Biochemist: The target is acyl carrier protein from Bacillota: MKDQKKIIEILSNYTDVEPDQISLDSNLVADLGFTSLDVLDMVSEFEDEYNIEIQDREIKQMKTVRDIVVYLTENA

The starting minibinder is: PPDPREIAAKMLRYALRLAAKGYTIDSLEVRVRPDESGLDVIVRATARLSHPDKPSLELVYVRGPGEDVFVRREVPNQ

Predicted structure:
């Protein structure tokens, strides 16, 4: 599994929710307040961090923090 | 509803992040219209970016009836 702490640290830059309140089940939009632009901005930061490219169809499947962790574990 | 300045700032921030990856920001266009209450809102914004080694990108924001839509897409070569 990719380092969940690092992922949550990056996520915390896109939300007013405190890092210790962000869980794997947190919904990016409903719980963390991401707009669709926030999602793409965040994805771009993960692409830089892990030196990968994430396709639009994969981005559309990223609803929760868990979805992000699973994707990065499998593809980075 | 989102402030037009906030939307423009977010699009610019994202475009600048892409620029740090080697993209050139070729254009940023914003269309503003009054809403039903007379408040100016962004109804559409488009940015175009190019890169020497990667496909060009188009960023499109469209204000929706319930939520806004933002799309990043590759622009096909001729």
């Amino acid at each position: 599994m990719k380092d969940q702490k690092k992922i949550i640290e990056i996520l915390s830059n896109y939300t007013d929710v405190e890092p210790d309140q962000i869980s794997l089940d947190s919904n990016l939009v409903a719980d963390l307040g991401f707009t669709s632009l926030d999602v793409l901005d965040m994805v771009s930061e993960f692409e830089d961090e892990y030196n990968i490219e994430i396709q639009d169809r994969e981005i559309k499947q990223m609803k929760t923090v868990r979805d992000i962790v699973v994707y990065l574990t499998e593809n980075a | 509803p989102p402030d037009p300045r906030e939307i423009a700032a977010k699009m610019l921030r994202y475009a600048l992040r892409l620029a740090a990856k080697g993209y050139t920001i070729d254009s940023l266009e914003v269309r503003v219209r009054p809403d039903e209450s007379g408040l100016d809102v962004i109804v559409r914004a488009t940015a175009r970016l190019s890169h020497p080694d990667k496909p060009s990108l188009e960023l499109v924001y469209v204000r929706g009836p319930g939520e806004d839509v933002f799309v990043r897409r590759e622009v096909p070569n001729q």

Structural biologist: Every structure and outcome we discuss comes from prediction rather than measurement.

Biochemist: Take R17K, in the binder's first helix. The starting design has no reliable placement on the target, so Arg17's partners are unknown. Is predicted binding tighter or looser?

Structural biologist: Neither, really. Lysine keeps the positive charge and the placement stays uncertain. The starting sequence remains our working design.

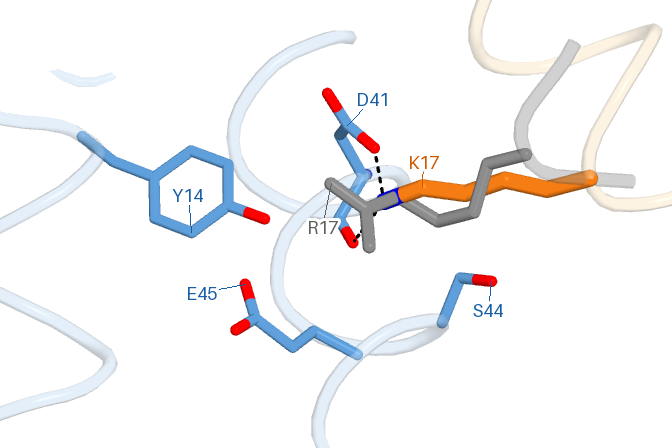
R17K, with the old side chain gray, the new one orange, and target Tyr14, Asp41, Ser44 and Glu45 blue. Throughout, dashed lines are the polar contacts of just the one model drawn; some don't hold up in repeat predictions, and the text doesn't count them.

Biochemist: Say we put R13A into that helix, removing another arginine with no known partner. Predicted gain, loss, or no real change?

Structural biologist: No real change, so we leave it. With the binder still unsettled, there may be no stable interaction to lose.

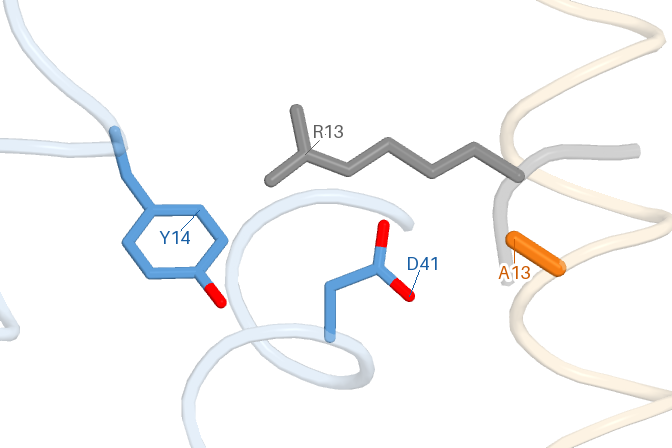
R13A, with target Tyr14 and Asp41.

Biochemist: The binder's Lys10, on the same helix, also lacks clear contacts. Is K10Y expected to hold the target more firmly?

Structural biologist: No, less firmly. Trading a flexible cation for an aromatic ring may weaken attraction to this acidic target, though there is no dependable structure to show it.

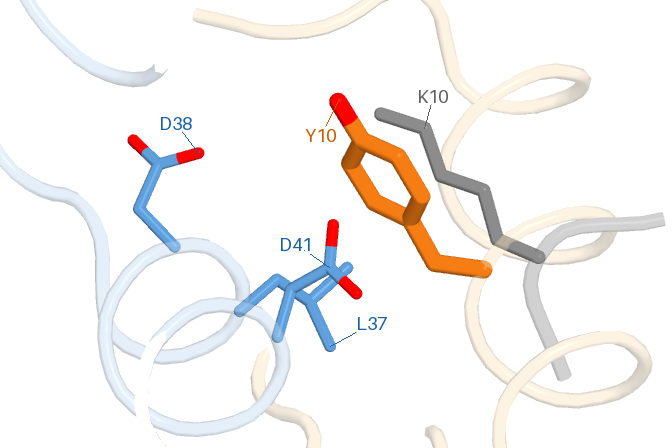
K10Y, with the old binder laid onto the new pose beside target Leu37, Asp38 and Asp41.

Biochemist: Back at the binder's unplaced Arg17, choose a label for R17E: beneficial, detrimental, or neutral.

Structural biologist: Detrimental, in the prediction. The docking remains unclear, but reversing the charge could repel the target's carboxylates.

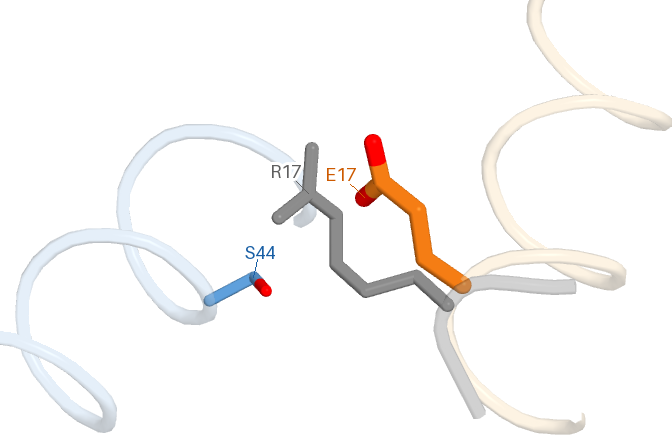
R17E, with the old binder overlaid on the new pose near target Ser44.

Biochemist: F70P changes the binder's fourth strand, where Phe70 has no assignable contacts. Tighter or looser?

Structural biologist: Neither, as modelled. Proline removes a backbone NH and usually suits strands poorly, but neither version finds a definite position on the target.

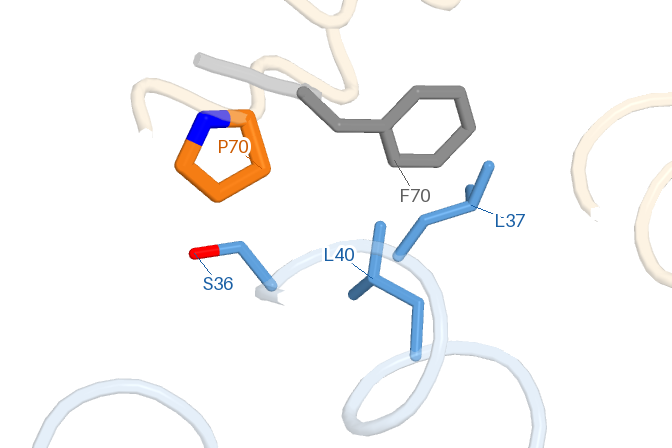
F70P, with target Ser36, Leu37 and Leu40.

Biochemist: Suppose we make R17M, with the partners of binder Arg17 still unknown. Gain, loss, or no real change?

Structural biologist: A predicted loss, again without a trustworthy arrangement. Methionine is long but uncharged. Since lysine is tolerated here and glutamate is not, positive charge probably matters.

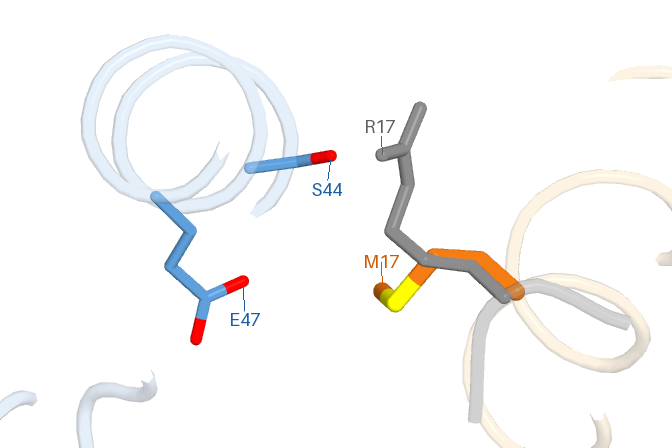
R17M, with the old binder superimposed on the new pose near target Ser44 and Glu47.

Biochemist: I'm curious about K21N, at another first-helix residue whose contacts are unresolved. Does it bind more firmly than the working design?

Structural biologist: No, less firmly by prediction. There are no reliable contacts to explain it, though shorter, neutral asparagine gives up another positive charge.

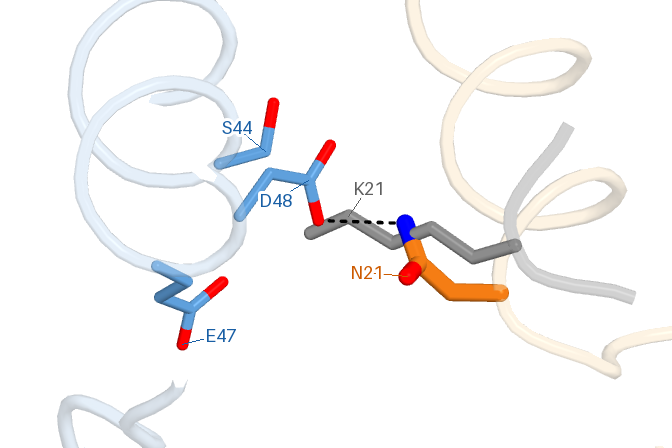
K21N, with target Ser44, Glu47 and Asp48.

Biochemist: Return to binder Phe70, still without defined partners. Is F70V beneficial, detrimental, or neutral?

Structural biologist: Beneficial, by a large predicted margin, and it becomes the working design. The binder now docks convincingly. Its Val70 makes a backbone hydrogen bond to target Ser36 and rests against Ser36 and Leu40. Valine is compact and favors strands, so it may let this backbone approach the target helix where phenylalanine is too bulky and proline has unsuitable geometry.

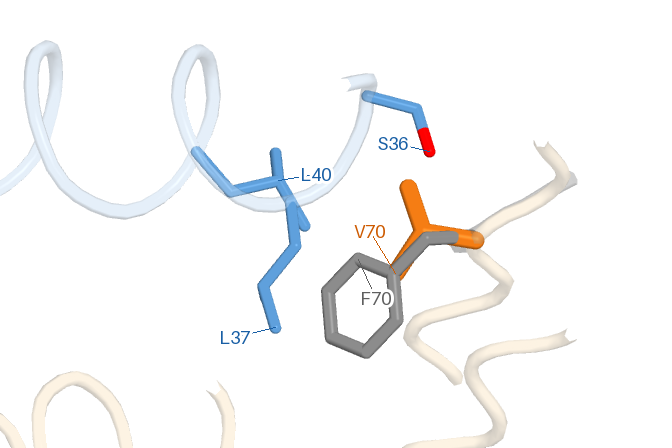
F70V, with target Ser36, Leu37 and Leu40.

Biochemist: In the binder's third strand, Arg63 only grazes target Thr35. Tighter or looser after R63L?

Structural biologist: Looser, the prediction says. Leucine makes no persistent contact with the target. So faint a touch hardly explains the decline, though losing positive charge might contribute.

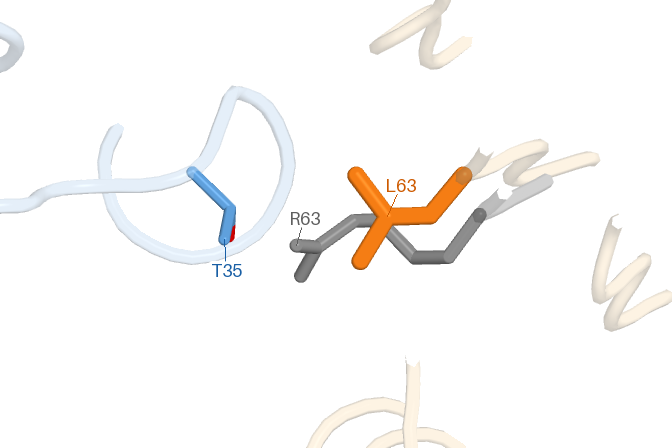
R63L, with target Thr35.

Biochemist: Say we introduce P1N at the binder's tip, where Pro1 has no lasting target contact. Gain, loss, or no real change?

Structural biologist: No real change is predicted, probably because asparagine finds no partner either. Elsewhere, the hydrogen bond from binder Tyr61 to target Thr35 disappears at no evident cost.

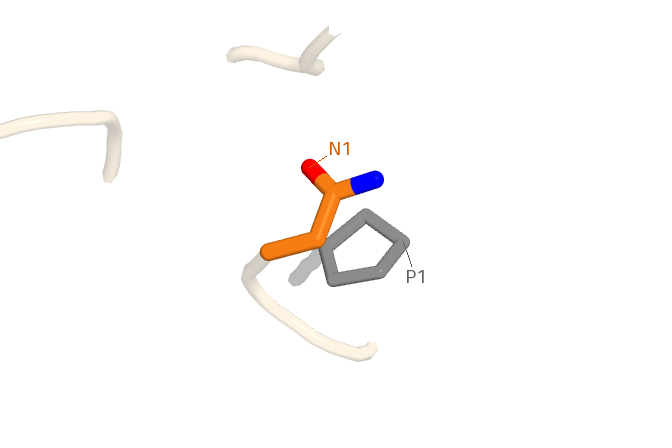
P1N, with no target residue near enough to draw.

Biochemist: In the working design, that third-strand Tyr61 hydrogen-bonds to target Thr35 and leans on Leu37. Does Y61F leave the target more firmly bound?

Structural biologist: No, far less firmly in the model, and the binder loses its defined placement. Only a hydroxyl is removed, which suggests polarity matters here. The hydrogen bond alone is a doubtful explanation, since P1N loses it harmlessly.

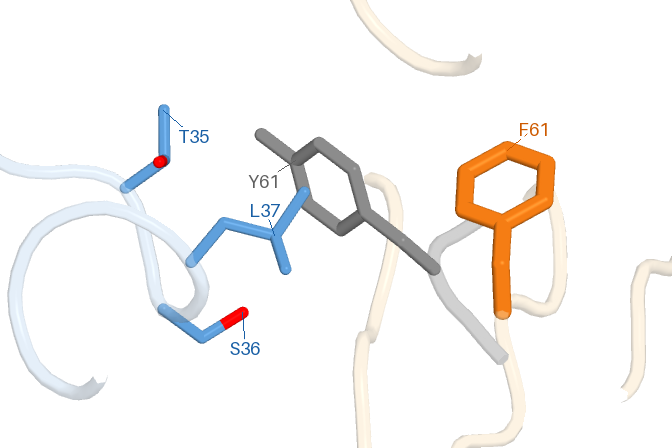
Y61F, with target Thr35, Ser36 and Leu37.

Biochemist: Met11, in the binder's first helix, just brushes target Leu37. Which label fits M11L: beneficial, detrimental, or neutral?

Structural biologist: Neutral, as computed. Leucine sits more fully against Leu37, but exchanging similar hydrophobic side chains apparently adds little. Methionine stays.

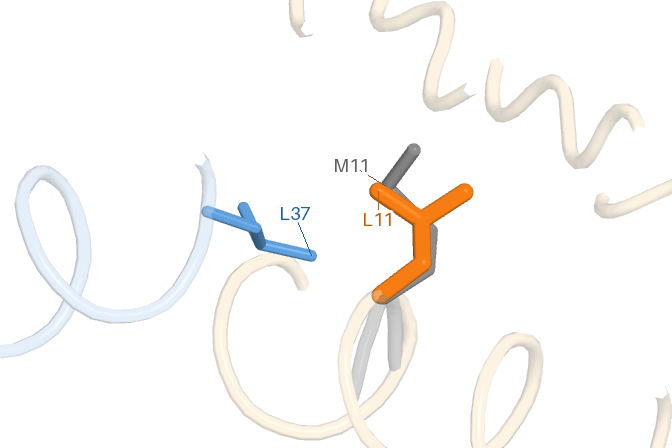
M11L, with target Leu37.

Biochemist: The binder's fourth-strand Arg72 lies against target Leu40 and forms a salt bridge with Asp56. Tighter or looser with R72T?

Structural biologist: Predicted looser. Threonine scarcely reaches Leu40, and the bridge is gone. Binder Lys10 gains contact with target Leu37, but binder Lys21 loses its bridge to target Glu47. Target Thr35 also loses its hydrogen bond from binder Tyr61 and its packing with binder Asp68. Arginine's reach and charge may steady the wider interface.

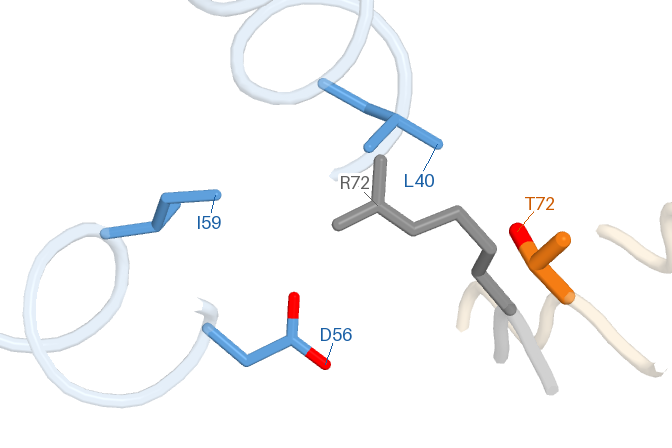
R72T, with target Leu40, Asp56 and Ile59.

Biochemist: Binder Arg13 now touches target Tyr14 and Asp41, forming salt bridges with Asp38 and Asp41. Say we make R13K. Gain, loss, or no real change?

Structural biologist: No real change in predicted binding, so arginine stays. Lysine keeps only the packing and bridge with Asp41, which suggests that a cation reaching this aspartate is enough.

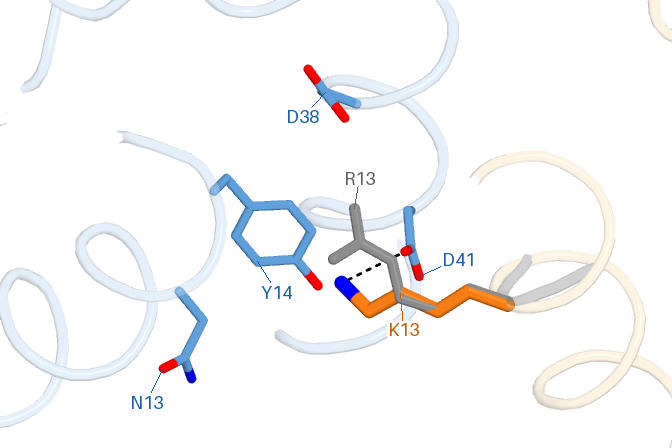
R13K, with target Asn13, Tyr14, Asp38 and Asp41.

Biochemist: What about Y61D, replacing the binder tyrosine that bonds to target Thr35 and contacts Leu37? Is a firmer hold expected?

Structural biologist: No, a much weaker one. Aspartate still meets Leu37, as binder Met11 now does, but the bond to Thr35 goes. Binder Asp68 also loses its packing against target Thr35 and its hydrogen bonds to Ser36. An added negative charge may unsettle that patch, and the ring may be missed too.

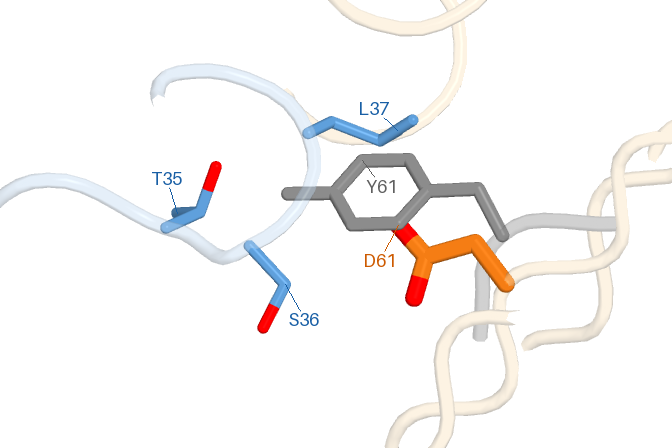
Y61D, with target Thr35, Ser36 and Leu37.

Biochemist: Y61H replaces the same tyrosine, with its links to target Thr35 and Leu37. Beneficial, detrimental, or neutral?

Structural biologist: Beneficial in the prediction, and this mutation joins F70V in the working design. Histidine nestles against Thr35 and Leu37 without tyrosine's hydrogen bond, while binder Met11 and Val70 both gain packing with target Leu37. A compact polar ring seems to fit best: phenylalanine lacks the polarity, aspartate lacks the ring, and tyrosine is larger.

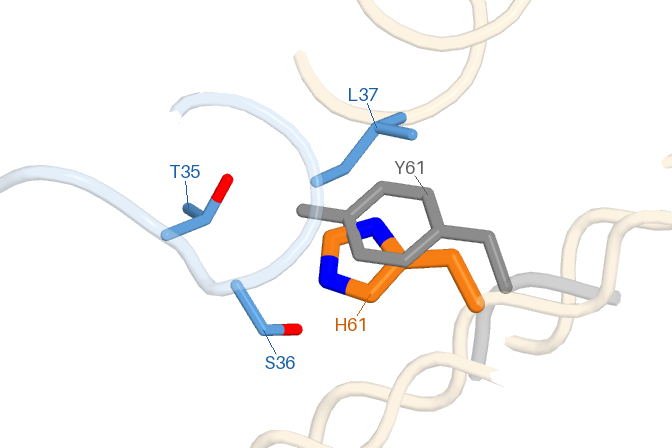
Y61H, with target Thr35, Ser36 and Leu37.

Biochemist: Val69, on the binder's fourth strand, makes glancing contact with target Ser36. Is the V69T mutant tighter or looser?

Structural biologist: Neither, by prediction, so valine stays. Threonine has a similar shape and touches Ser36 just as lightly, its hydroxyl apparently adding nothing useful.

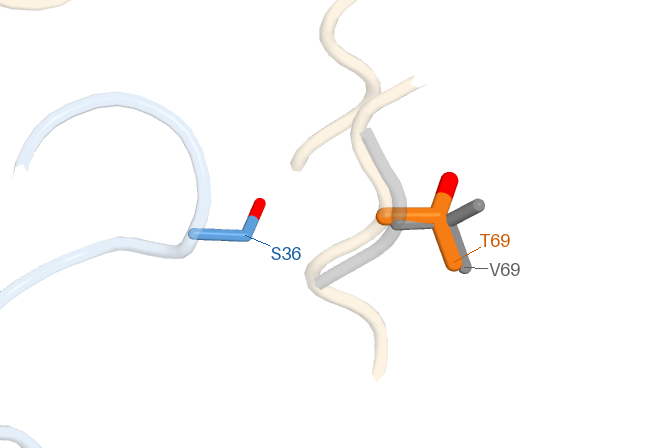
V69T, with target Ser36.

Biochemist: Suppose we repeat R13A in this working design. Binder Arg13 hydrogen-bonds to the backbone of target Asn13, rests on target Tyr14, and pairs with Asp38 and Asp41. Gain, loss, or no real change?

Structural biologist: A computed loss. Alanine retains only a faint touch on Asp41. The same mutation is neutral in the starting design, probably because these interactions count only once the binder is seated.

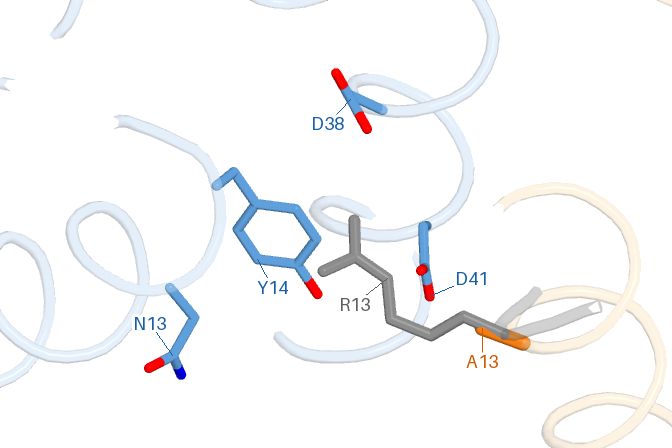
R13A, with target Asn13, Tyr14, Asp38 and Asp41.

Biochemist: Pro1, in the binder's terminal loop, still has no regular target partner. Does P1N give a firmer hold in this background?

Structural biologist: No, the predicted hold is about the same. Asparagine makes no stable contact either, as one would expect outside the interface.

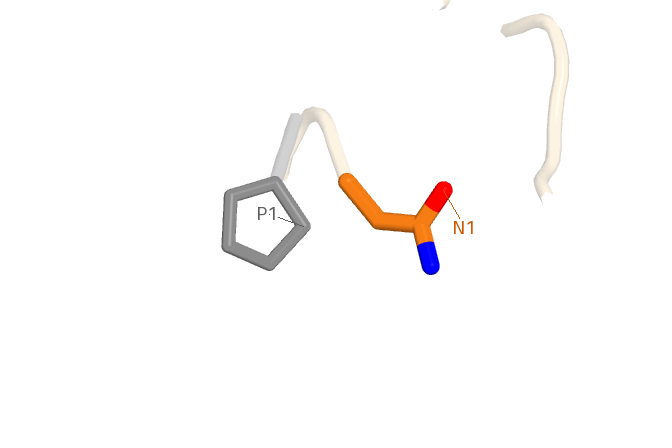
P1N, with no target residue within drawing distance.

Biochemist: Which design comes out best overall?

Structural biologist: The mutant carrying F70V and Y61H, which has a confidently modelled interface and is predicted to bind far better than the start: PPDPREIAAKMLRYALRLAAKGYTIDSLEVRVRPDESGLDVIVRATARLSHPDKPSLELVHVRGPGEDVVVRREVPNQ

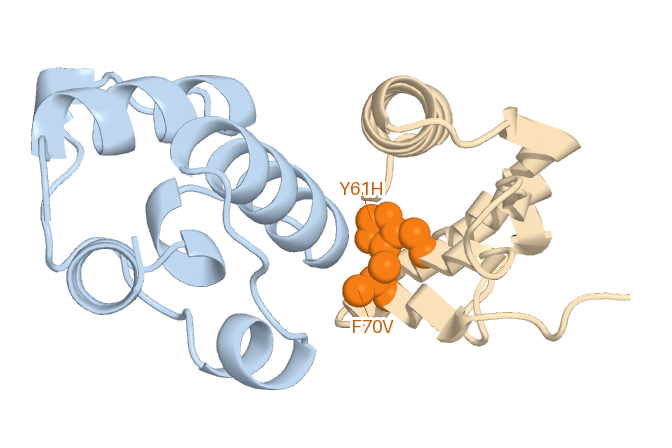
The whole final complex, with the target pale blue, the binder pale orange, and the F70V and Y61H side chains as orange spheres.

Biochemist: What does this target want from a binder?

Structural biologist: The predictions favor close packing around target Thr35, Ser36, Leu37 and Leu40. That means a small, strand-forming hydrophobic residue at binder position 70, with its backbone bonding to Ser36, and a compact polar ring at 61. Binder Met11 and Tyr14 add hydrophobic contact, with leucine serving equally at 11, and binder Asp68 hydrogen-bonds to target Ser36. No mutation tests binder positions 14 or 68.

Around that patch, they favor long, positive side chains facing the target's acids. Binder Lys10 pairs with target Asp38, binder Arg13 with target Asp38 and Asp41, and binder Arg17 with target Asp41 and Glu45. Binder Lys21 reaches target Glu47 and Asp48, and binder Arg72 reaches target Asp56. Lysine can stand in at position 13.

The predictions argue against removing or reversing those charges, replacing binder Arg63 with leucine, placing phenylalanine or proline at 70, and placing phenylalanine or aspartate at 61.